# Substitutions in a minibinder against the HicA toxin

The target is the bacterial toxin HicA: MRRKYKKTLELIFSRPVSGNVNWSDVVSLLKALGAEVDESRKGSRVGILLNGNVIIQHKPHPSPNMDKGAVESLRNFLIYCGVGL

The starting binder is: MKSSRRELRRVILEAFGATNEEEYLAALESGNLSQYQKDKIFFIVRVPLKKKVDSHEEAIEFIKTFSSLDELVAYGMKQQ

Here is the predicted structure of the unmutated complex.
Amino acid sequence: MRRKYKKTLELIFSRPVSGNVNWSDVVSLLKALGAEVDESRKGSRVGILLNGNVIIQHKPHPSPNMDKGAVESLRNFLIYCGVGL
Amino acid sequence: MKSSRRELRRVILEAFGATNEEEYLAALESGNLSQYQKDKIFFIVRVPLKKKVDSHEEAIEFIKTFSSLDELVAYGMKQQ
């Protein structure tokens, strides 16, 4: 895994939860992990399939950064998928 | 990424809030699905099942064309 993806993963897992997790970086990381990401849906809803698990996330707007609740939700999803530091 | 038959079955069941085919069929027939469930189902039909649908209603109608969960899963496996 490239250094930039590892940094994004580390930021998702940081304590306390970070408000600086960039959505574009998250999408890039998910694809590098082998996820299927569907951003073609109406509005901000994004579907993610990773390791046989599905979550729906909302693309942050107008901020480029995910809100902290969404980061926590994403971190829990990654743990459930067997992804960690 | 390819899903196994077991994984695809689980993803579909979970989207319907079901643990078995009886609960799946009941949820499908009732249409008593949350917006979050409808979003998951729409994604599942479009991405792992590779069926072009333009609405949640079309996704549900497509799923209803299969007489069983096993037939839906078998269809999905052929799309991989």

Every structure here is a computer model of the two proteins together, and every outcome is predicted from such models rather than measured.

## A74D

Compared with the starting design, the binder carrying A74D shows essentially no change in predicted affinity. Position 74 lies in helix 5, where neither alanine nor aspartate keeps up any contact with the target, so the added charge has no partner across the interface. The starting design remains the incumbent, the best design so far.

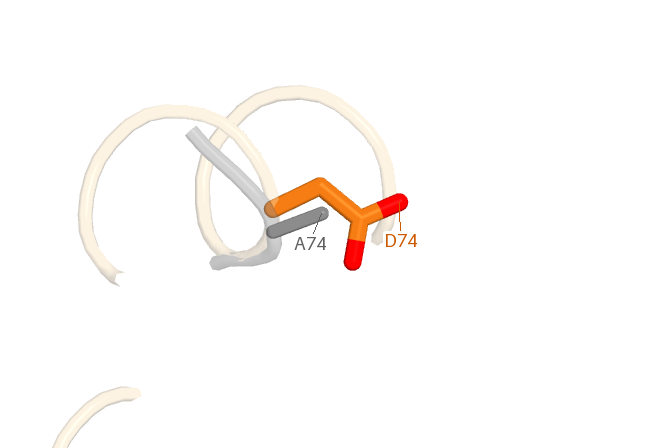
The A74D site, with the old side chain in gray and the new one in orange; target residues, blue in the close-ups, are too distant to appear here. In every panel, a dashed line is a polar contact in that particular model; the description keeps to bonds found in a majority of the models.

## F43S

Swapped into the incumbent, F43S is predicted to impair binding. F43, on helix 3, rests against target D38, G47, I48, L49 and V54, a largely nonpolar patch on the target's strands. Serine is small and polar, and probably leaves that patch uncovered, although the variant cannot be placed reliably on the target. F43 stays.

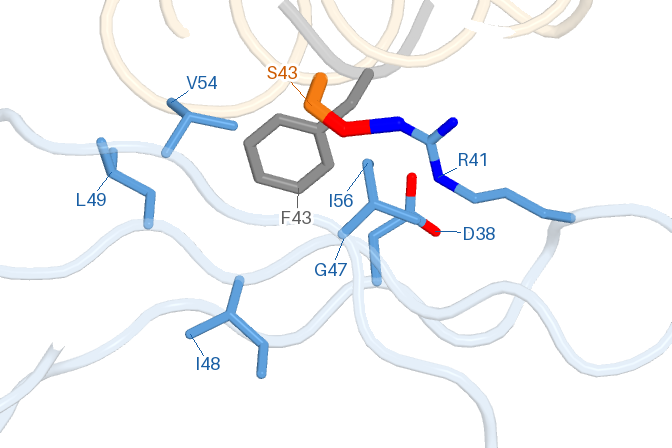
F43S, shown with target residues including G47, L49 and V54.

## F43Y

For F43Y, the computed verdict is a loss. Tyrosine keeps the ring that lies over target G47, L49 and V54, but adds a hydroxyl at its tip. That group may be hard to fit, or costly to bury without a hydrogen-bond partner; the modelled complex is too uncertain to say. The substitution is dropped.

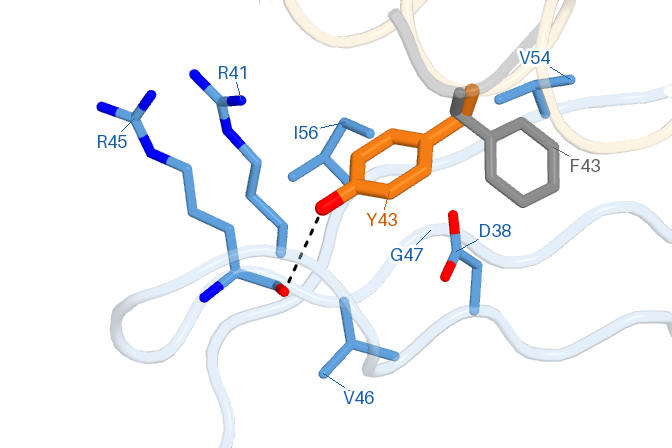
F43Y, with nearby target residues including R45, V46, G47 and I56.

## E7Q

If E7Q is introduced, binding is expected to improve. In helix 1, E7 only grazes target N51, whereas Q7 settles against G52 in the same target loop. Binder V11 also gains a contact with target V54. Glutamine is about the size of glutamate but uncharged, which may let it lie more easily against this neutral loop. The E7Q design becomes the incumbent.

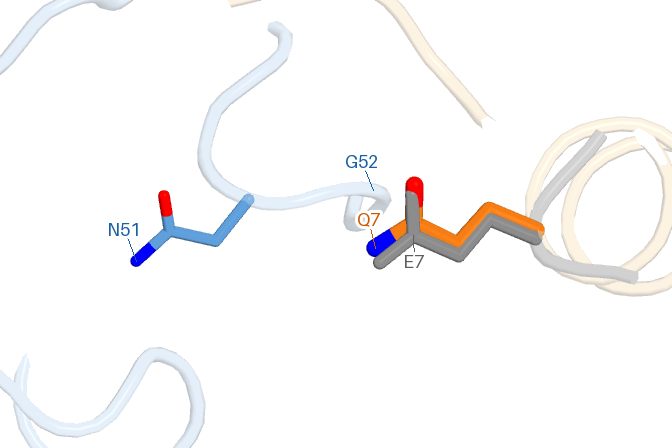
E7Q beside target N51 and G52.

## Y36F

Bearing Y36F, the binder is predicted to bind much less strongly than the incumbent. Y36, in helix 3, both leans on target I56 and hydrogen-bonds to its backbone. Phenylalanine keeps the ring but lacks the hydroxyl, and the design has no dependable bound arrangement. So large a loss from so small a change suggests that the hydrogen bond matters. Y36 is kept.

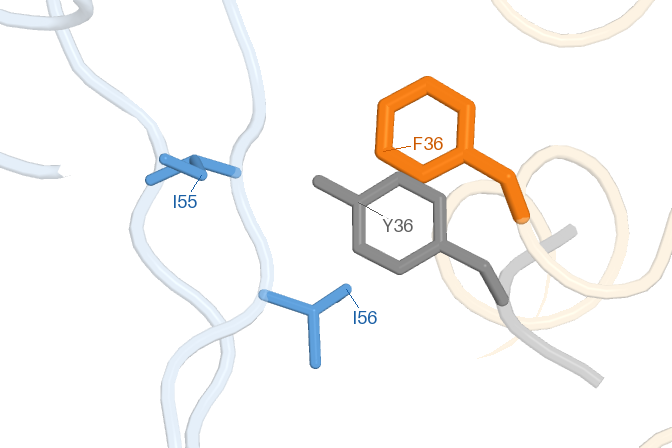
Y36F next to target I55 and I56.

## R46E

Relative to the incumbent, the design carrying R46E shows a large loss of predicted affinity. R46, on helix 3, forms a salt bridge with target D38 and a hydrogen bond with target S40. Glutamate reverses the charge, so an attraction to D38 presumably becomes a repulsion, though the model leaves its actual position unresolved. Arginine stays.

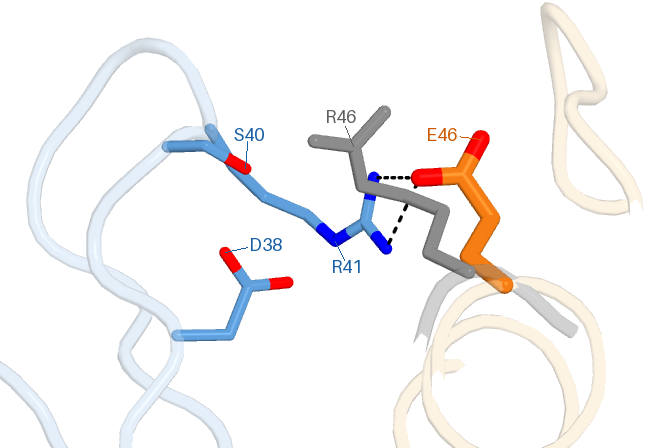
R46E with target D38, S40 and R41.

## Y36D

Placed in the incumbent, Y36D weakens modelled binding. Aspartate only brushes target I56, giving up both the tyrosine's packing and its hydrogen bond to the backbone. The side chain is probably too short to do either job, so polarity alone is no replacement for tyrosine. The incumbent stands.

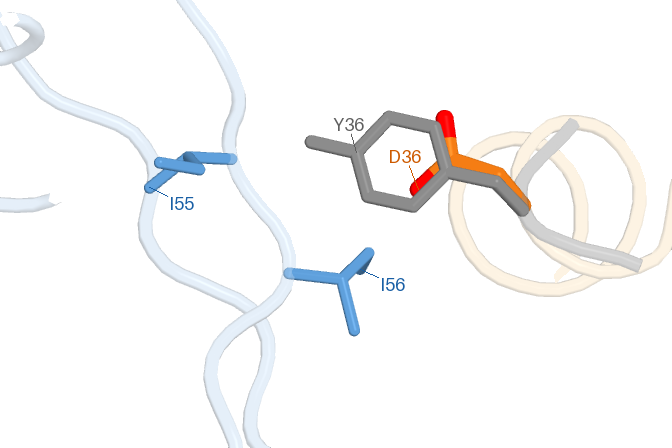
Y36D alongside target I55 and I56.

## F43I

The F43I variant is computed to be strongly detrimental. Isoleucine is hydrophobic, but it branches close to the backbone and has no flat face to lay over target G47 and its neighbours. No trustworthy complex emerges. Because glycine has no side chain, it can leave room on a strand for an aromatic ring, and shape probably counts here as well as hydrophobicity. F43 is retained.

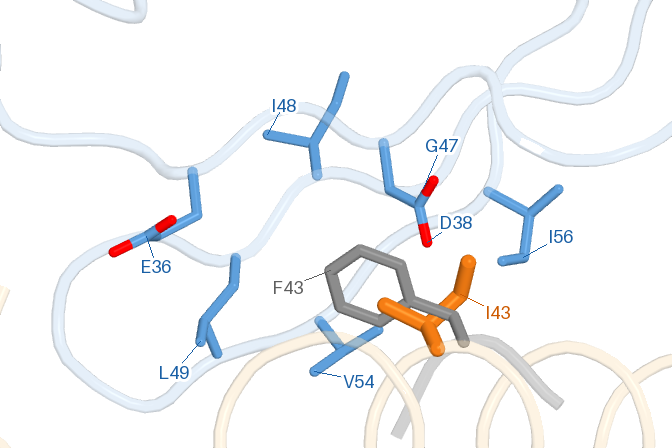
F43I among target residues including D38, G47, L49 and V54.

## V11Y

If V11Y is introduced, the prediction is a severe impairment of binding. V11, in helix 1, fits against target G52 and V54. Tyrosine is far larger and may crowd this spot, holding the helix away from the target, but its contacts cannot be assigned with confidence. The incumbent keeps valine.

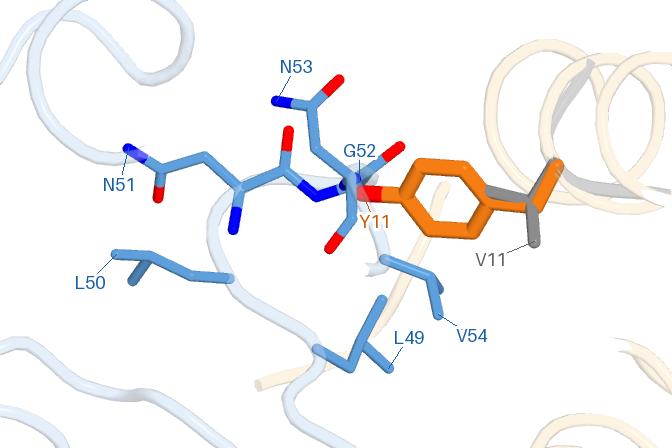
The V11Y variant laid onto the earlier design's pose, with target residues including L49, G52 and V54.

## F43N

With F43N, the binder is expected to hold the target far less strongly. Asparagine offers a short polar amide where the phenyl ring covered target G47, L49 and V54, and the model settles on no reliable binding mode. As with serine, lost nonpolar packing is the likely cause, though the contacts do not explain why asparagine fares worse. The design is set aside.

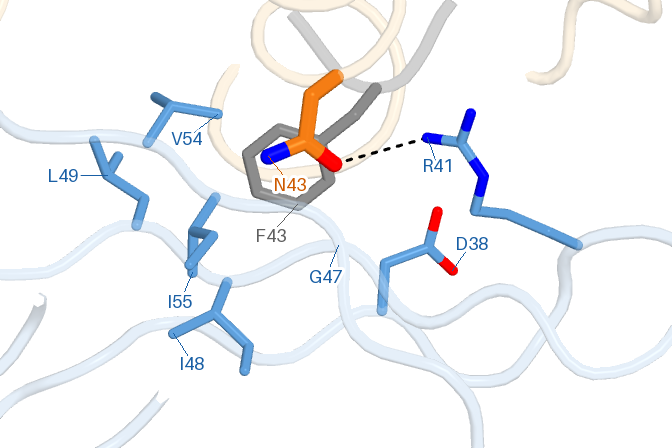
F43N, with target D38, G47, L49 and V54 among the residues drawn.

## F43V

Against the incumbent, the binder carrying F43V loses predicted affinity. Valine is nonpolar but probably too short to span the target patch from D38 to V54 as the ring does. The variant's placement is uncertain, so nothing shows why it suffers less than the isoleucine design. Phenylalanine remains.

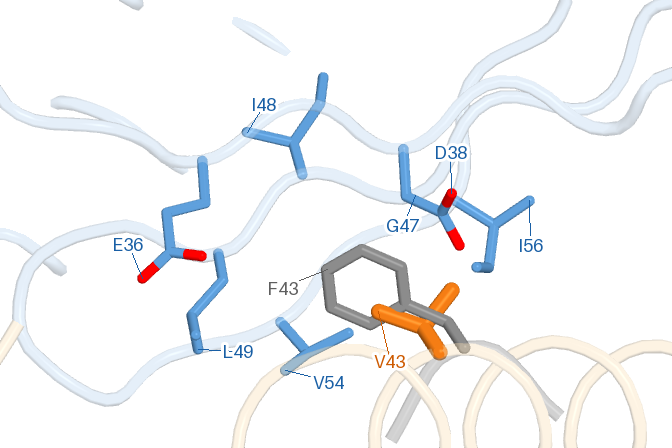
F43V and target residues including G47, I48, L49 and V54.

## D39P

Swapped into the incumbent, D39P sharply impairs predicted binding. Binder D39, in helix 3, forms salt bridges with target R41 and R45 and lies against R45 and I56. Proline has no charge to offer the arginines, and it lacks the backbone NH that a helix uses for hydrogen bonding. With no credible complex to inspect, lost charge pairing and a distorted helix are both plausible causes. D39 is kept.

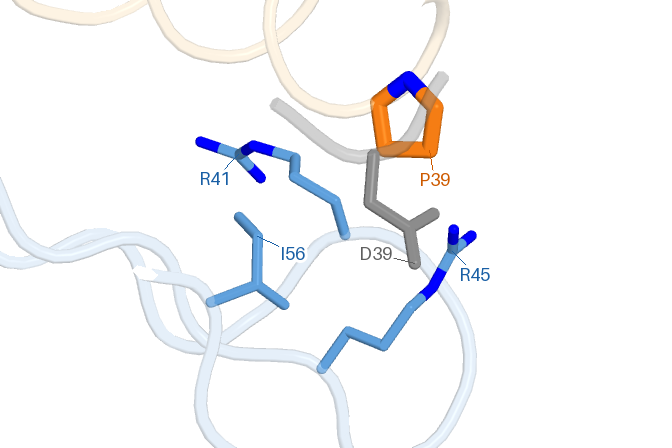
D39P with target R41, R45 and I56.

## S3L

For S3L, the computed verdict is a large gain. In the binder's N-terminal loop, serine scarcely reaches target L49, whereas leucine packs against it. Binder M1 also gains a backbone hydrogen bond to target E36. Two contacts disappear: that of binder Q7 with target G52, and a hydrogen bond from binder H56 to target R41.

The likely benefit is that leucine covers more of target L49, extending the hydrophobic contact that binder F43 already makes there, and perhaps steadying the N-terminus. This design, carrying S3L and E7Q, is the new incumbent.

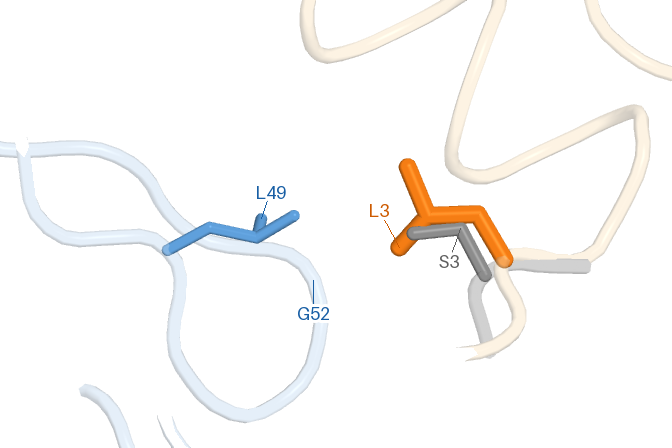
S3L near target L49 and G52.

## V47I

If V47I is introduced, predicted binding stays about the same. On helix 3, isoleucine keeps valine's contacts with target E36 and D38 and adds G47 and L49, while binder F43 gains target R45, V46 and I56. However, the hydrogen bonds from binder M1 to target E36 and from binder Y36 to target I56 are lost, as is the packing of binder V11 on target V54. The gains and losses may simply cancel. The incumbent keeps V47.

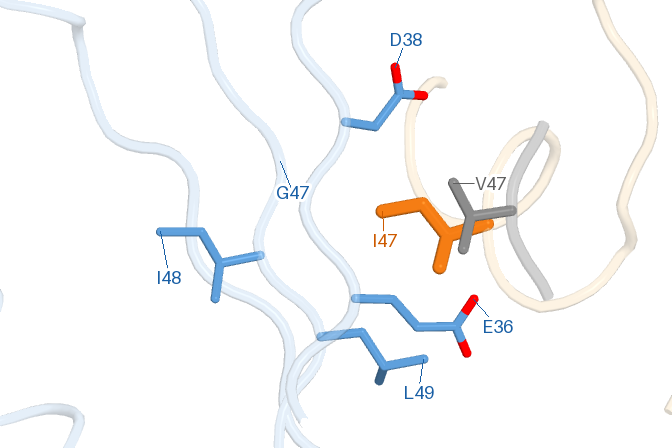
V47I with target E36, D38, G47, I48 and L49.

## F42Q

Bearing F42Q, the binder is predicted to bind more strongly. F42, on helix 3, touches target R41 in the starting design but has no lasting target contact in the incumbent, and glutamine only skims R41. So faint a contact does not explain the gain, although a polar side chain may suit a position that buries little against the target. F42Q joins S3L and E7Q in the incumbent.

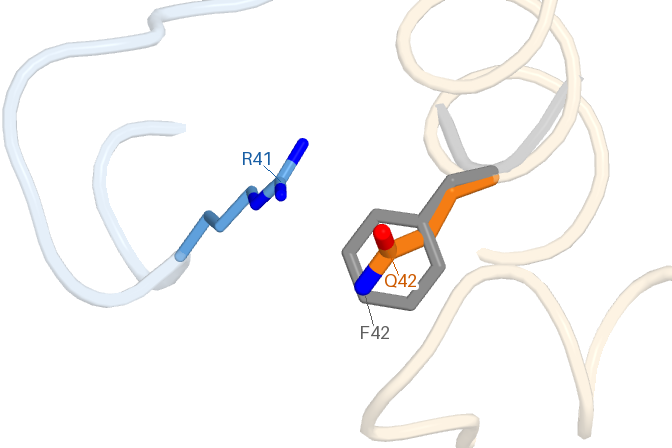
F42Q beside target R41.

## E57D

The E57D variant is computed to be inconsequential. The substitution shortens an acidic side chain in helix 4 while preserving its charge, and neither residue engages the target consistently. It is not carried forward.

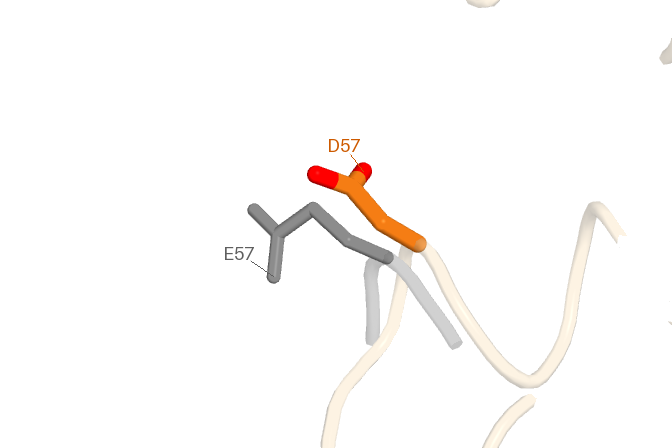
E57D, with no target residue near enough to draw.

## Y36W

In comparison to the incumbent, the design carrying Y36W shows lower predicted affinity. Tryptophan still lies against target I56 and also reaches target R45, but the hydrogen bond to the I56 backbone is gone. Extra packing apparently cannot make up for it. Phenylalanine, aspartate and tryptophan all lack the tyrosine hydroxyl and all fall short, though the contacts leave open why phenylalanine falls furthest. Y36 stays.

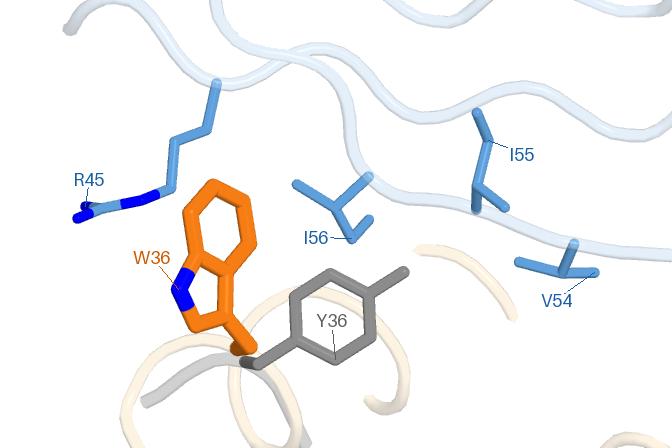
Y36W with target R45, V54, I55 and I56.

## K38L

Placed in the incumbent, K38L leaves modelled binding about where it was. Binder position 38 sits in helix 3, next to the salt-bridging D39, yet neither lysine nor leucine makes a persistent target contact. Successive residues in a helix point about 100 degrees apart, so neighbours can have very different roles. Lysine is retained.

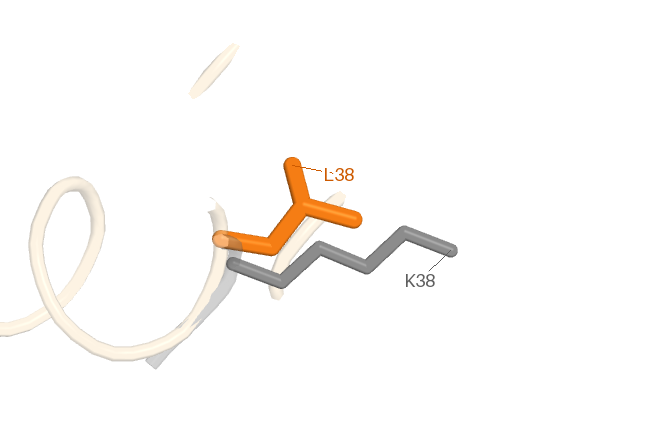
K38L, with no target residue within drawing distance.

## V11M

For V11M, the predicted verdict is neutral. In the incumbent, this helix 1 valine contacts target V54; methionine keeps that contact and adds target L49 and G52, while binder M1 loses its backbone hydrogen bond to target E36. A flexible chain may fit where the rigid tyrosine ring apparently does not, but the wider contact brings no net benefit. The incumbent is unchanged.

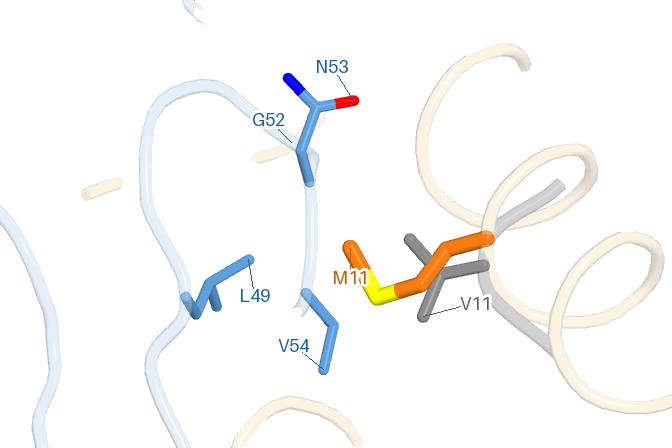
V11M with target L49, G52, N53 and V54.

## The best design overall

The best design carries S3L, E7Q and F42Q, and its predicted binding is far better than that of the starting design.

Its sequence is: MKLSRRQLRRVILEAFGATNEEEYLAALESGNLSQYQKDKIQFIVRVPLKKKVDSHEEAIEFIKTFSSLDELVAYGMKQQ

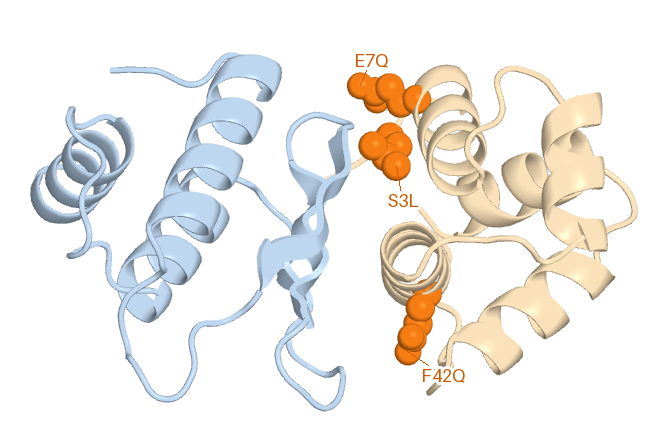
The whole final complex, with the target in pale blue, the binder in pale orange and the side chains changed by S3L, E7Q and F42Q as orange spheres.

## What HicA wants from a binder

The predictions favor a binder that covers the nonpolar patch on the target's strands and pairs with the charges around it. In the confidently modelled final complex, binder helix 3 does most of this work. Position 43 calls for phenylalanine over target G47, I48, L49 and V54, and position 36 for tyrosine, hydrogen-bonded to the backbone of target I56. Binder D39 supplies a negative charge for target R41 and R45, and binder R46 a positive one for target D38. Binder K40 adds packing on target V54 and I56, and binder V47, where isoleucine does about as well, on target E36 and D38.

Near the binder's N-terminus, the models favor a hydrophobic leucine at position 3 against target L49, and neutral glutamine over glutamate at 7, although the Q7 contact with target G52 does not persist. Position 11 accepts valine or methionine against target V54. Binder M1 and R10 add hydrogen bonds to target E36 and the G52 backbone, respectively. At the margin of the interface, glutamine is preferred to phenylalanine at binder position 42.

The predictions argue against polar, branched or hydroxyl-bearing replacements for binder F43, removing the Y36 hydroxyl, reversing the charge at 46, proline at 39 and a bulky ring at 11. The substitutions at binder positions 38, 57 and 74, which lack steady target contacts, make little difference, and added packing brings no predicted gain in the designs where it costs the M1 or Y36 hydrogen bond.